Engineer: The target is Prp, a ribosomal processing cysteine protease from Bacillota, and the binder is an antibody Fv.

Target: MITVKIERNKDNNIIAFWAQGHAEYAPYGEDIICAAISAILQTAVFGLQEYLELKPDVSTDDGWLNCRLQSKLACDQEVKAILETMLVGLKETAKAYSDYIKIEEV

Starting design: VH: QVQLVQSGAEVKKPGASVKVSCKASGYTYKYQFINWMRQAPGQGLEWMGWIYVRDGTTTYADKFQGRVTFTLDTSISTAYMELSRLRSDDTAVYYCARPTGEDISSSALAIWGQGTLVTVSS VL: DVVMTQSPLSLPVTLGQPASISCRSSQSLRFSPNVSKLHWYLQKPGQSPQLLIYEASNRASGVPDRFSGSGSGTDFTLKISRVEAEDVGVYYCMQDLESPYTFGQGTKLEIK

Here is the predicted structure of the unmutated complex.
Amino acid sequence: MITVKIERNKDNNIIAFWAQGHAEYAPYGEDIICAAISAILQTAVFGLQEYLELKPDVSTDDGWLNCRLQSKLACDQEVKAILETMLVGLKETAKAYSDYIKIEEV
Amino acid sequence: QVQLVQSGAEVKKPGASVKVSCKASGYTYKYQFINWMRQAPGQGLEWMGWIYVRDGTTTYADKFQGRVTFTLDTSISTAYMELSRLRSDDTAVYYCARPTGEDISSSALAIWGQGTLVTVSS
Amino acid sequence: DVVMTQSPLSLPVTLGQPASISCRSSQSLRFSPNVSKLHWYLQKPGQSPQLLIYEASNRASGVPDRFSGSGSGTDFTLKISRVEAEDVGVYYCMQDLESPYTFGQGTKLEIK
């Protein structure tokens, strides 16, 4: 089970996201579900870094991205667009693989 | 270098309003927050809120909510703080300040205006 | 509101001697594993505040290396390894993790 965690601030804007676990869909290194989630998360991070030229706090824990940005920057319309699009992609992927992916609000 | 230049000192009576300007010169960063602080004579610093330069979004400290308004005139790179229904305990030096802008992970206020003394007396 | 408590509030120091100022927050200031949203400012007599240390331990541009910051979570320390005459003023810690942003009461450093 892959769990994707989403944290929001008081204004209901996404300020952090990370993933945990493994899908157990295929042998390690061949899991298309892990690859899909990784691509969605990394695309959002690159959107913040390369397109917006922001410097979110990004790290890796157990092979998964962890991303956090300052709460006040989460109000920016372009930041909202990138992160909410990321969440839509995660939710649609979770619908397709509901036995392997869980999305949690923290 | 980036500078913040504030308007001059003001003397006001209780019940009046004051509007302090803060003009930015030099390089301007896209994701900029102008913060406002005040310091009563012989007292510490107190944060009043910020305004986001890009879209005018504001946050006010609860203590000032309903009495303070931050605005922008982007055509002259100037932020304004207006405080209404002045009382004698609003006598203070008012500061604007901002981060450096290029390190978005740092929000520390590296650039300060020179301060504007507002005196409220009857 | 996050309460910031400085100690001492008055700090007389002999020139050339070390100085240390404590700042404690009423809740954790940790933004991320490596970042605490705690900053130190110096206000010299008659001047605007100037940034000394950001995010607990990073010196701002132009700040001498005799200034250092440490701590994480709720307990933070500013140290001056050897006090110079130009270090006179009021030192403030400030948090910007939670609105409203709050300052400590200030520590007045004087040469005795």
């Amino acid at each position: 089970m892959i769990t994707v965690k989403i944290e929001r601030n008081k204004d209901n804007n996404i300020i952090a996201f990370w993933a945990q676990g493994h899908a157990e869909y295929a042998p390690y290194g061949e899991d298309i579900i892990c690859a899909a989630i990784s691509a969605i998360l990394q695309t959002a991070v690159f959107g913040l870094q390369e397109y917006l030229e922001l410097k979110p706090d990004v790290s890796t824990d157990d092979g998964w991205l962890n991303c956090r940005l300052q709460s006040k920057l989460a109000c920016d319309q372009e930041v909202k667009a990138i992160l909410e699009t990321m969440l839509v992609g995660l939710k649609e992927t979770a619908k397709a693989y509901s036995d392997y992916i869980k999305i949690e609000e923290v | 270098q980036v500078q913040l230049v504030q308007s001059g000192a003001e003397v006001k009576k209780p019940g009046a309003s004051v509007k302090v300007s803060c003009k930015a010169s030099g390089y301007t960063y896209k994701y900029q927050f102008i913060n406002w602080m005040r310091q009563a004579p012989g007292q510490g610093l107190e944060w009043m809120g910020w305004i986001y330069v890009r879209d005018g979004t504001t946050t006010y400290a609860d203590k000032f909510q309903g009495r303070v308004t931050f605005t922008l005139d982007t055509s002259i790179s100037t932020a304004y703080m207006e405080l209404s229904r002045l009382r004698s305990d609003d006598t203070a030096v008012y500061y604007c300040a901002r981060p450096t802008g290029e390190d978005i992970s740092s929000s520390a206020l590296a650039i300060w205006g020179q301060g504007t003394l507002v005196t409220v007396s009857s | 509101d996050v309460v910031m408590t400085q100690s001492p509030l008055s700090l007389p120091v002999t020139l050339g001697q070390p100085a240390s100022i404590s700042c404690r927050s009423s809740q954790s200031l940790r933004f991320s594993p490596n970042v605490s949203k705690l900053h130190w400012y110096l206000q010299k007599p008659g001047q605007s505040p100037q940034l000394l240390i950001y995010e607990a331990s990073n010196r701002a541009s132009g700040v001498p290396d005799r200034f250092s910051g440490s701590g994480s979570g709720t307990d933070f320390t500013l140290k001056i390894s050897r006090v110079e005459a130009e270090d006179v003023g009021v030192y403030y810690c400030m948090q910007d993790l939670e609105s409203p942003y709050t300052f400590g009461q200030g520590t007045k450093l004087e040469i005795k």

How does it sit?

Analyst: The structures and binding effects are all predictions, so they may be mistaken. Numbering is sequential along each chain. Heavy Y31, F33 and W50 cover target L54, K72 and L73. Heavy Y52 hydrogen-bonds to target D76, heavy R54 forms salt bridges with D76 and E78, and heavy K30 also pairs with E78. Heavy I104 lies against target K55 and L73, while light F31 and S32 meet the target strands around R68 and D57. Each candidate is compared with the best design so far, the template.

Engineer: My colleague expects heavy F33S to bind more poorly than the template. Do you?

Analyst: Yes, it is predicted to bind far more poorly. This CDR-H1 phenylalanine rests against K72 and L73 on a target helix. Serine yields no reliable bound structure, probably because it is too small and polar to cover that surface.

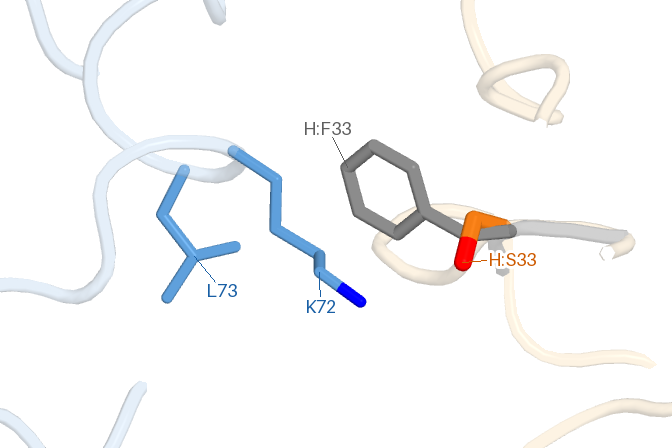
Heavy F33S beside target K72 and L73, with the old side chain gray, the new one orange and target residues blue. Each close-up shows one of several predicted models, with close polar atoms joined by dashes; only those that persist from model to model count as bonds in the text.

Engineer: Is heavy F33H a tighter or a looser binder?

Analyst: Looser, by prediction. Histidine also leaves the placement uncertain, though it costs less than serine. Its ring may replace part of the phenylalanine while being too polar for target L73.

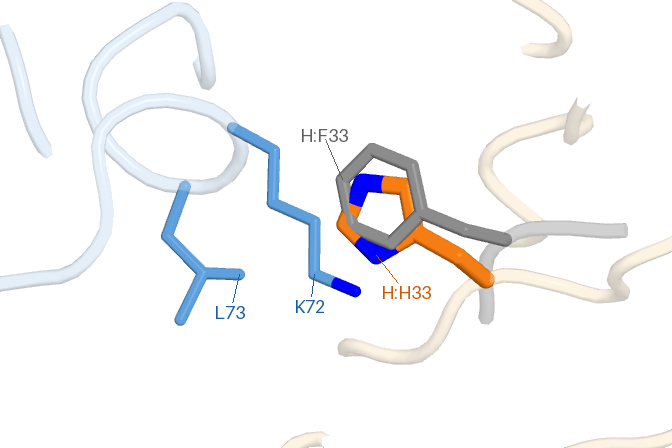
Heavy F33H beside target K72 and L73.

Engineer: Good or bad for binding: heavy V53P with light F31Y?

Analyst: Very bad, as modelled. Heavy V53 in CDR-H2 has no consistent target contact, whereas light F31 in CDR-L1 lies along target R68, L69 and Q70. The candidate cannot be placed with confidence. Proline might distort its loop, or the new hydroxyl might fit poorly, but neither swap is isolated.

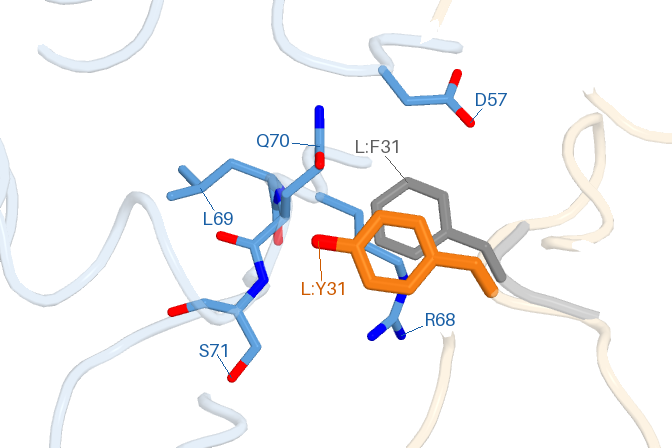
Light F31Y laid onto the template's pose, near target D57, R68, L69 and Q70.

Engineer: Would heavy W50Y bind any differently?

Analyst: No, predicted binding is essentially unchanged, and the template keeps tryptophan. Either ring at this CDR-H2 position leans on target K72, so the smaller aromatic seems sufficient.

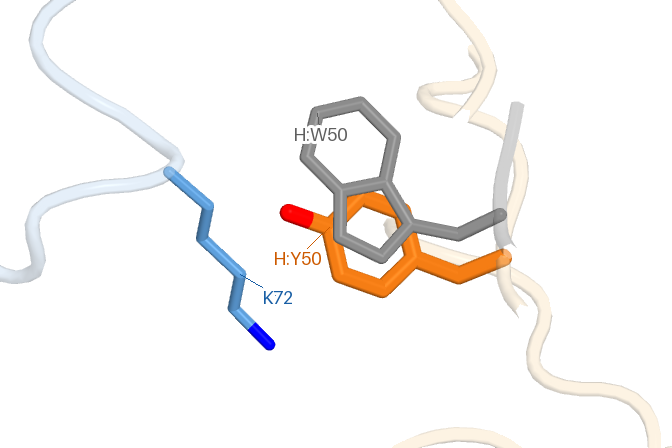
Heavy W50Y beside target K72.

Engineer: Is my colleague justified in thinking heavy F33Y weakens binding?

Analyst: Yes, the predicted loss is large. Tyrosine adds only a hydroxyl to the ring that meets target K72 and L73, yet no dependable complex emerges. The site may lack room or a hydrogen-bond partner for that group.

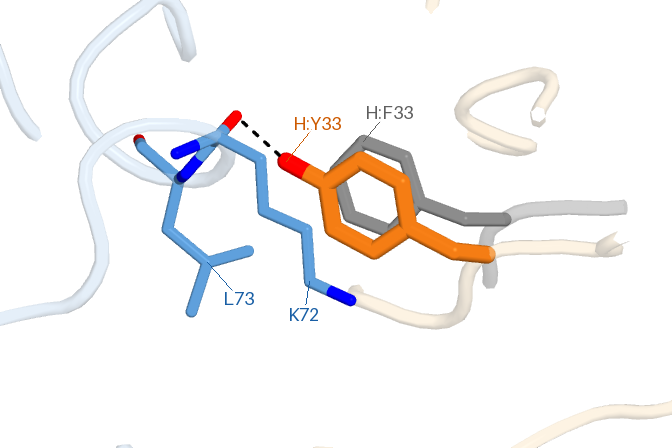
Heavy F33Y near target K72 and L73.

Engineer: Tighter or looser with heavy Y52F?

Analyst: Much looser in the prediction. This CDR-H2 tyrosine both touches and hydrogen-bonds to D76 in a target loop. Phenylalanine keeps the ring but leaves the binding mode unresolved, which suggests that the hydroxyl is an important anchor.

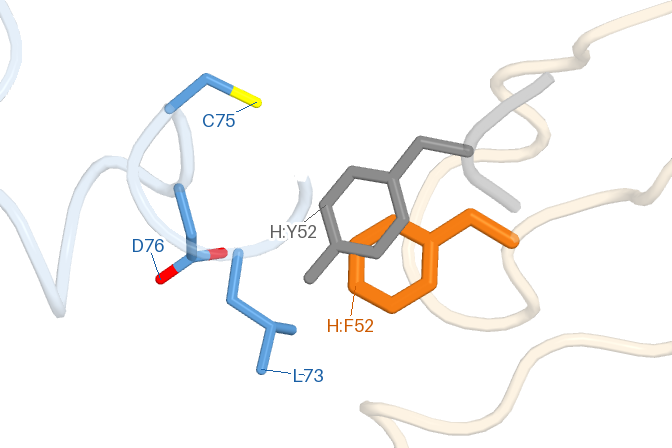
Heavy Y52F with target L73, C75 and D76.

Engineer: Is heavy R54K together with heavy S105N good or bad?

Analyst: Good: predicted binding improves, and both swaps enter the template. In CDR-H2, lysine preserves arginine's salt bridges to target D76 and E78 and also nestles against D76. In CDR-H3, asparagine grazes target K55 and Q70 as serine does, and now D57 too. Lysine may fit the acidic patch more closely, but the gain could come from either swap.

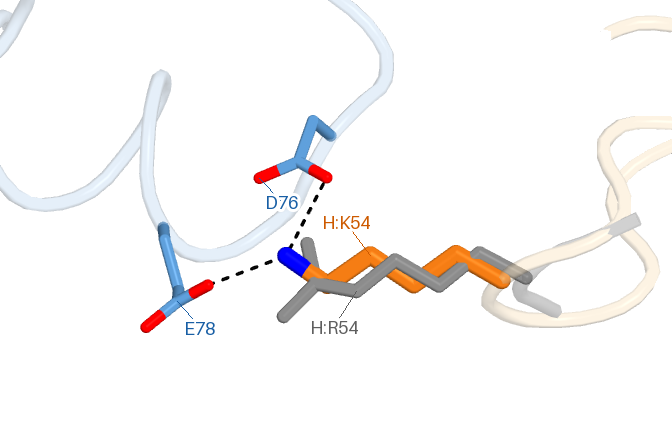
Heavy R54K beside target D76 and E78.

Engineer: Would heavy K30V change binding relative to that template?

Analyst: Yes, it is predicted to weaken it. In this template the CDR-H1 lysine no longer holds a steady contact, and valine makes none either. Nearby, heavy Y31 trades its hydrogen bond to the target L52 backbone for one to E78, and heavy Y52 and T57 leave target C75. Heavy Y29 and E102 gain hydrogen bonds, apparently without compensating. The effect looks indirect.

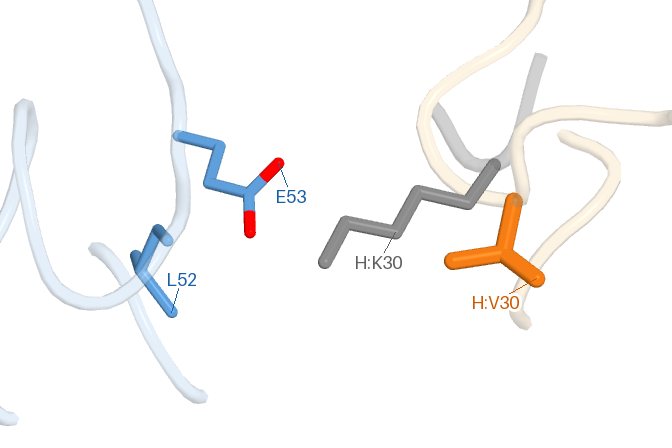
Heavy K30V near target L52 and E53.

Engineer: My colleague suspects heavy S107K with light S32G binds more poorly. What is your view?

Analyst: The prediction agrees, by a wide margin. Heavy S107 in CDR-H3 skims target Q70 and K72, and light S32 hydrogen-bonds to target D57. The candidate has no trustworthy placement. Lysine could repel K72, while glycine removes a hydroxyl and may loosen CDR-L1. Either could be responsible.

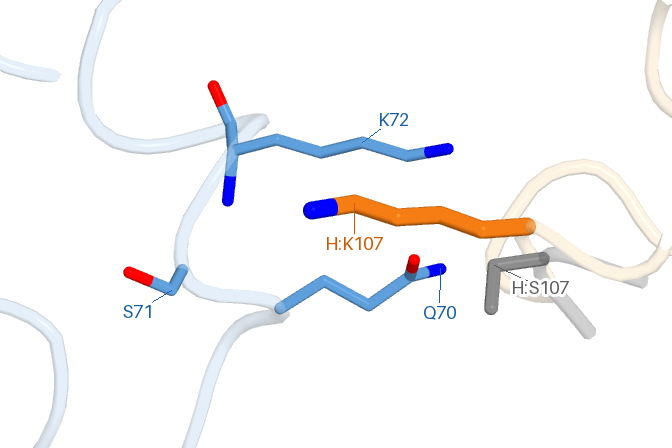
Heavy S107K laid onto the template's pose, near target Q70, S71 and K72.

Engineer: Does heavy I104F make a tighter or a looser binder?

Analyst: Neither; computed affinity is about the same, so isoleucine stays. Phenylalanine retains contact with target L54, K55 and L73 and the backbone hydrogen bond to Q70, giving up P56. This CDR-H3 position appears to have room for a larger hydrophobic group.

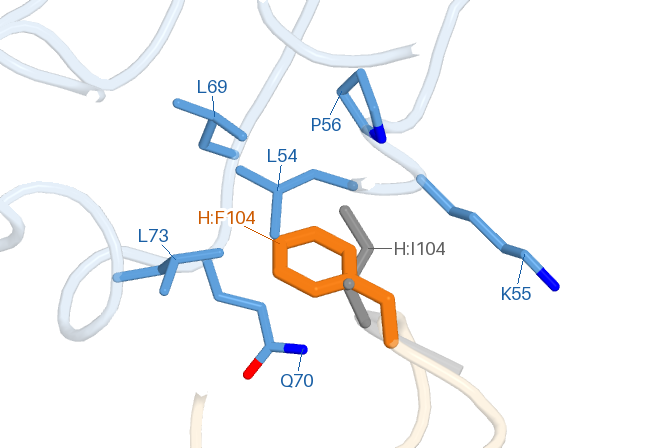
Heavy I104F among target L54, K55, P56, Q70 and L73.

Engineer: Good or bad: heavy F33E plus heavy W50D?

Analyst: Bad, with a large predicted loss. In the template both rings touch target K72, and heavy F33 also reaches L73 and C75. Acids might seem natural partners for a lysine, but no convincing complex results. The rings probably suit the hydrocarbon part of K72 and its nonpolar neighbors.

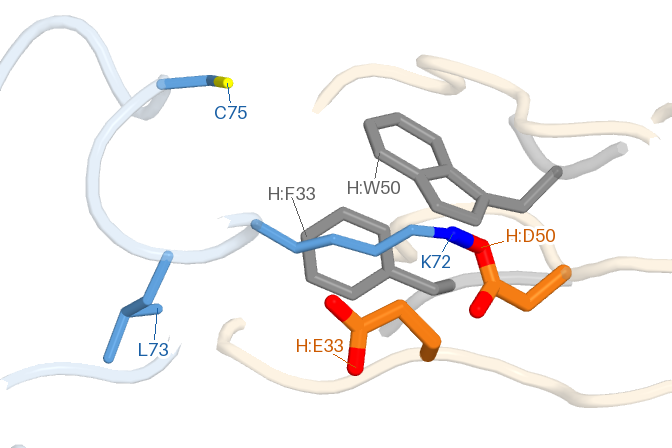
Heavy F33E and W50D beside target K72, L73 and C75.

Engineer: Would heavy K30N with heavy S107Y make any difference?

Analyst: Yes, binding is expected to be weaker. Heavy position 30 has no lasting contact before or after. Tyrosine turns serine's glancing approach into packing against target Q70, K72 and L73, while heavy Y52 loses target C75. Added contact does not guarantee a gain, though either swap could carry the cost.

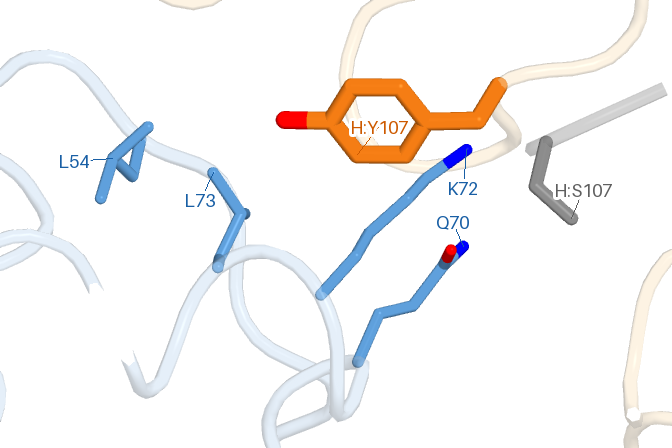
Heavy S107Y with target L54, Q70, K72 and L73.

Engineer: My colleague thinks light K37F binds more poorly. Is that so?

Analyst: No, it is predicted to bind more strongly, and it joins the template. The CDR-L1 lysine only brushes Q70 in a target loop, whereas phenylalanine settles against it. Heavy W50 also gains contact with target C75. A flat, neutral ring plausibly covers the glutamine better than a flexible, charged chain.

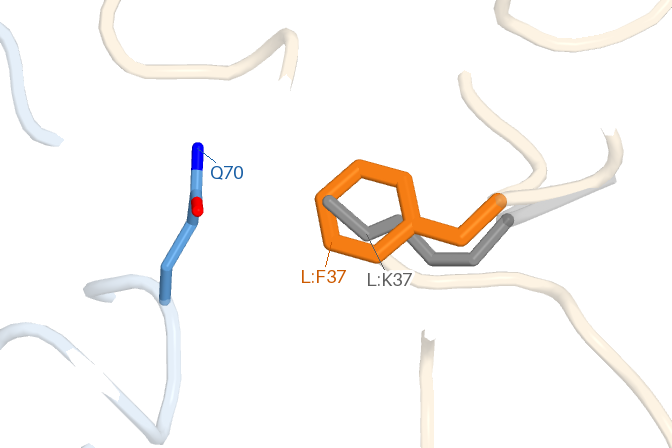
Light K37F beside target Q70.

Engineer: Is heavy I104L with light Y101H tighter or looser?

Analyst: Far looser, as computed. In this template heavy I104 touches target K55 and makes a backbone hydrogen bond to Q70; leucine meets target L54 instead. In CDR-L3, histidine loses the tyrosine's faint contact with target K72. Different branching may shift CDR-H3, but the two effects cannot be separated.

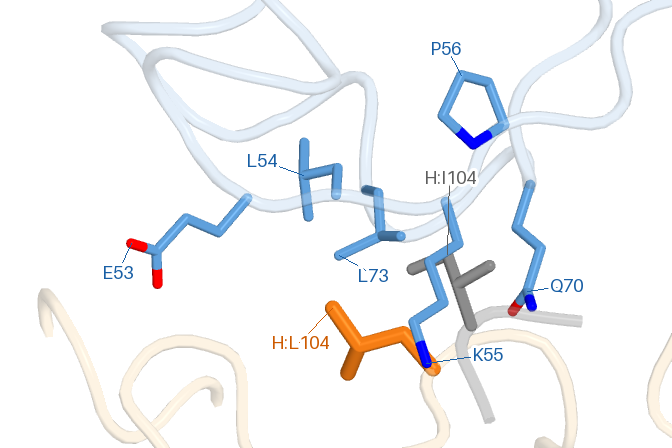
Heavy I104L among target L54, K55, Q70 and L73.

Engineer: Is heavy F33D good or bad for binding?

Analyst: Predicted to be very bad. Aspartate forms a salt bridge with target K72 but gives up L73 and C75. Heavy W50 and Y52 also lose C75, although Y52 picks up L73 and the CDR-H1 hydrogen bonds rearrange. A charge pair seems a poor substitute for nonpolar cover here.

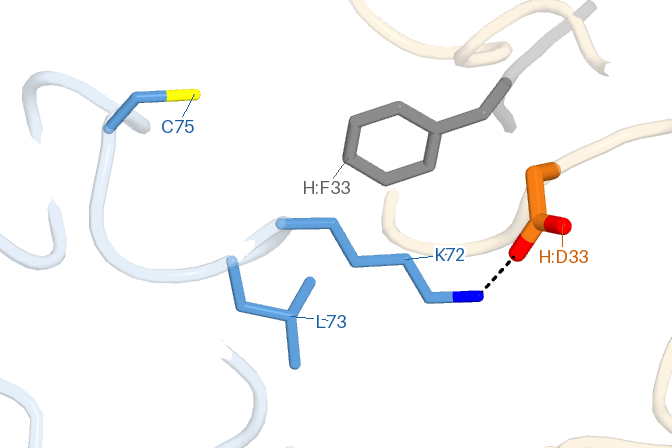
Heavy F33D near target K72, L73 and C75.

Engineer: Would heavy S106I bind differently from the template?

Analyst: Yes, more strongly by prediction, so the swap is carried forward. Both residues at this CDR-H3 position make only marginal contact with target Q70, and light S32 loses its hydrogen bond to target D57. The contacts do not explain the gain.

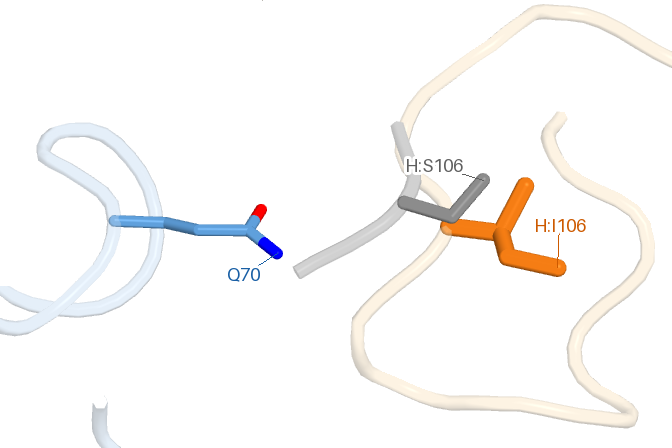
Heavy S106I near target Q70.

Engineer: Does light S32T weaken binding, as my colleague supposes?

Analyst: No, modelled binding is comparable, and serine stays. Threonine rests against target D57, which serine now scarcely reaches. Meanwhile light F31 loses contact with D57 and heavy I104 loses its backbone hydrogen bond to target Q70, so the changes may cancel.

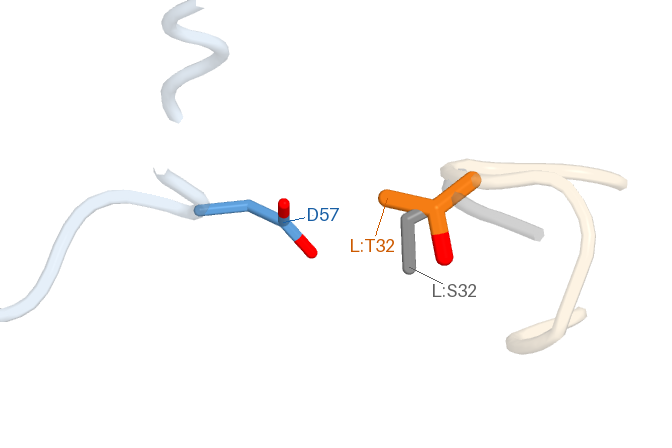
Light S32T beside target D57.

Engineer: Which design ranks highest overall?

Analyst: The one carrying heavy R54K, S105N and S106I with light K37F. It is predicted to bind far better than the start, with a confidently modelled interface.

Final design: VH: QVQLVQSGAEVKKPGASVKVSCKASGYTYKYQFINWMRQAPGQGLEWMGWIYVKDGTTTYADKFQGRVTFTLDTSISTAYMELSRLRSDDTAVYYCARPTGEDINISALAIWGQGTLVTVSS VL: DVVMTQSPLSLPVTLGQPASISCRSSQSLRFSPNVSFLHWYLQKPGQSPQLLIYEASNRASGVPDRFSGSGSGTDFTLKISRVEAEDVGVYYCMQDLESPYTFGQGTKLEIK

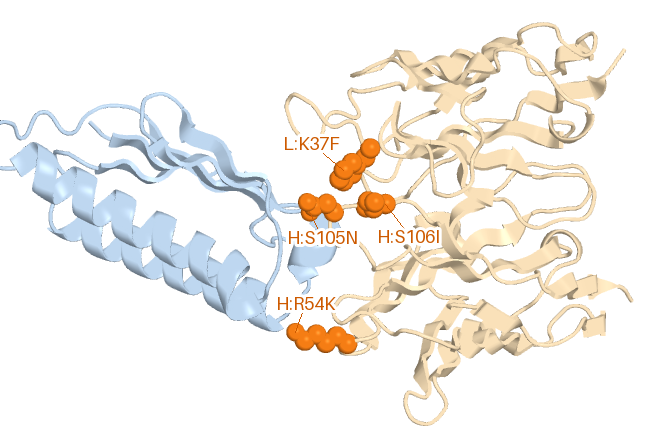
The whole final complex, with the target pale blue, the binder pale orange and side chains that differ from the start as orange spheres.

Engineer: What does this target want from a binder?

Analyst: The predictions favor aromatic cover over target K72, L73 and C75, with phenylalanine at heavy 33 and tryptophan or tyrosine at heavy 50. At target D76 and E78, they favor the hydroxyl of heavy Y52 and a positive charge at heavy 54, where lysine comes out ahead in the company of heavy N105.

Heavy Y31 and an isoleucine or phenylalanine at heavy 104 cover the surface around target L54. Target Q70 takes backbone hydrogen bonds from heavy 104 and 105 and is flanked by phenylalanines at light 31 and 37. Isoleucine is favored at heavy 106 for unclear reasons, and light 32 accepts serine or threonine.

The predictions argue against small, polar or acidic replacements for heavy F33, even tyrosine, against removing the heavy Y52 hydroxyl, and against valine at heavy 30. Lysine or tyrosine at heavy 107 and leucine at heavy 104 also warrant caution, though each appears only alongside a second swap.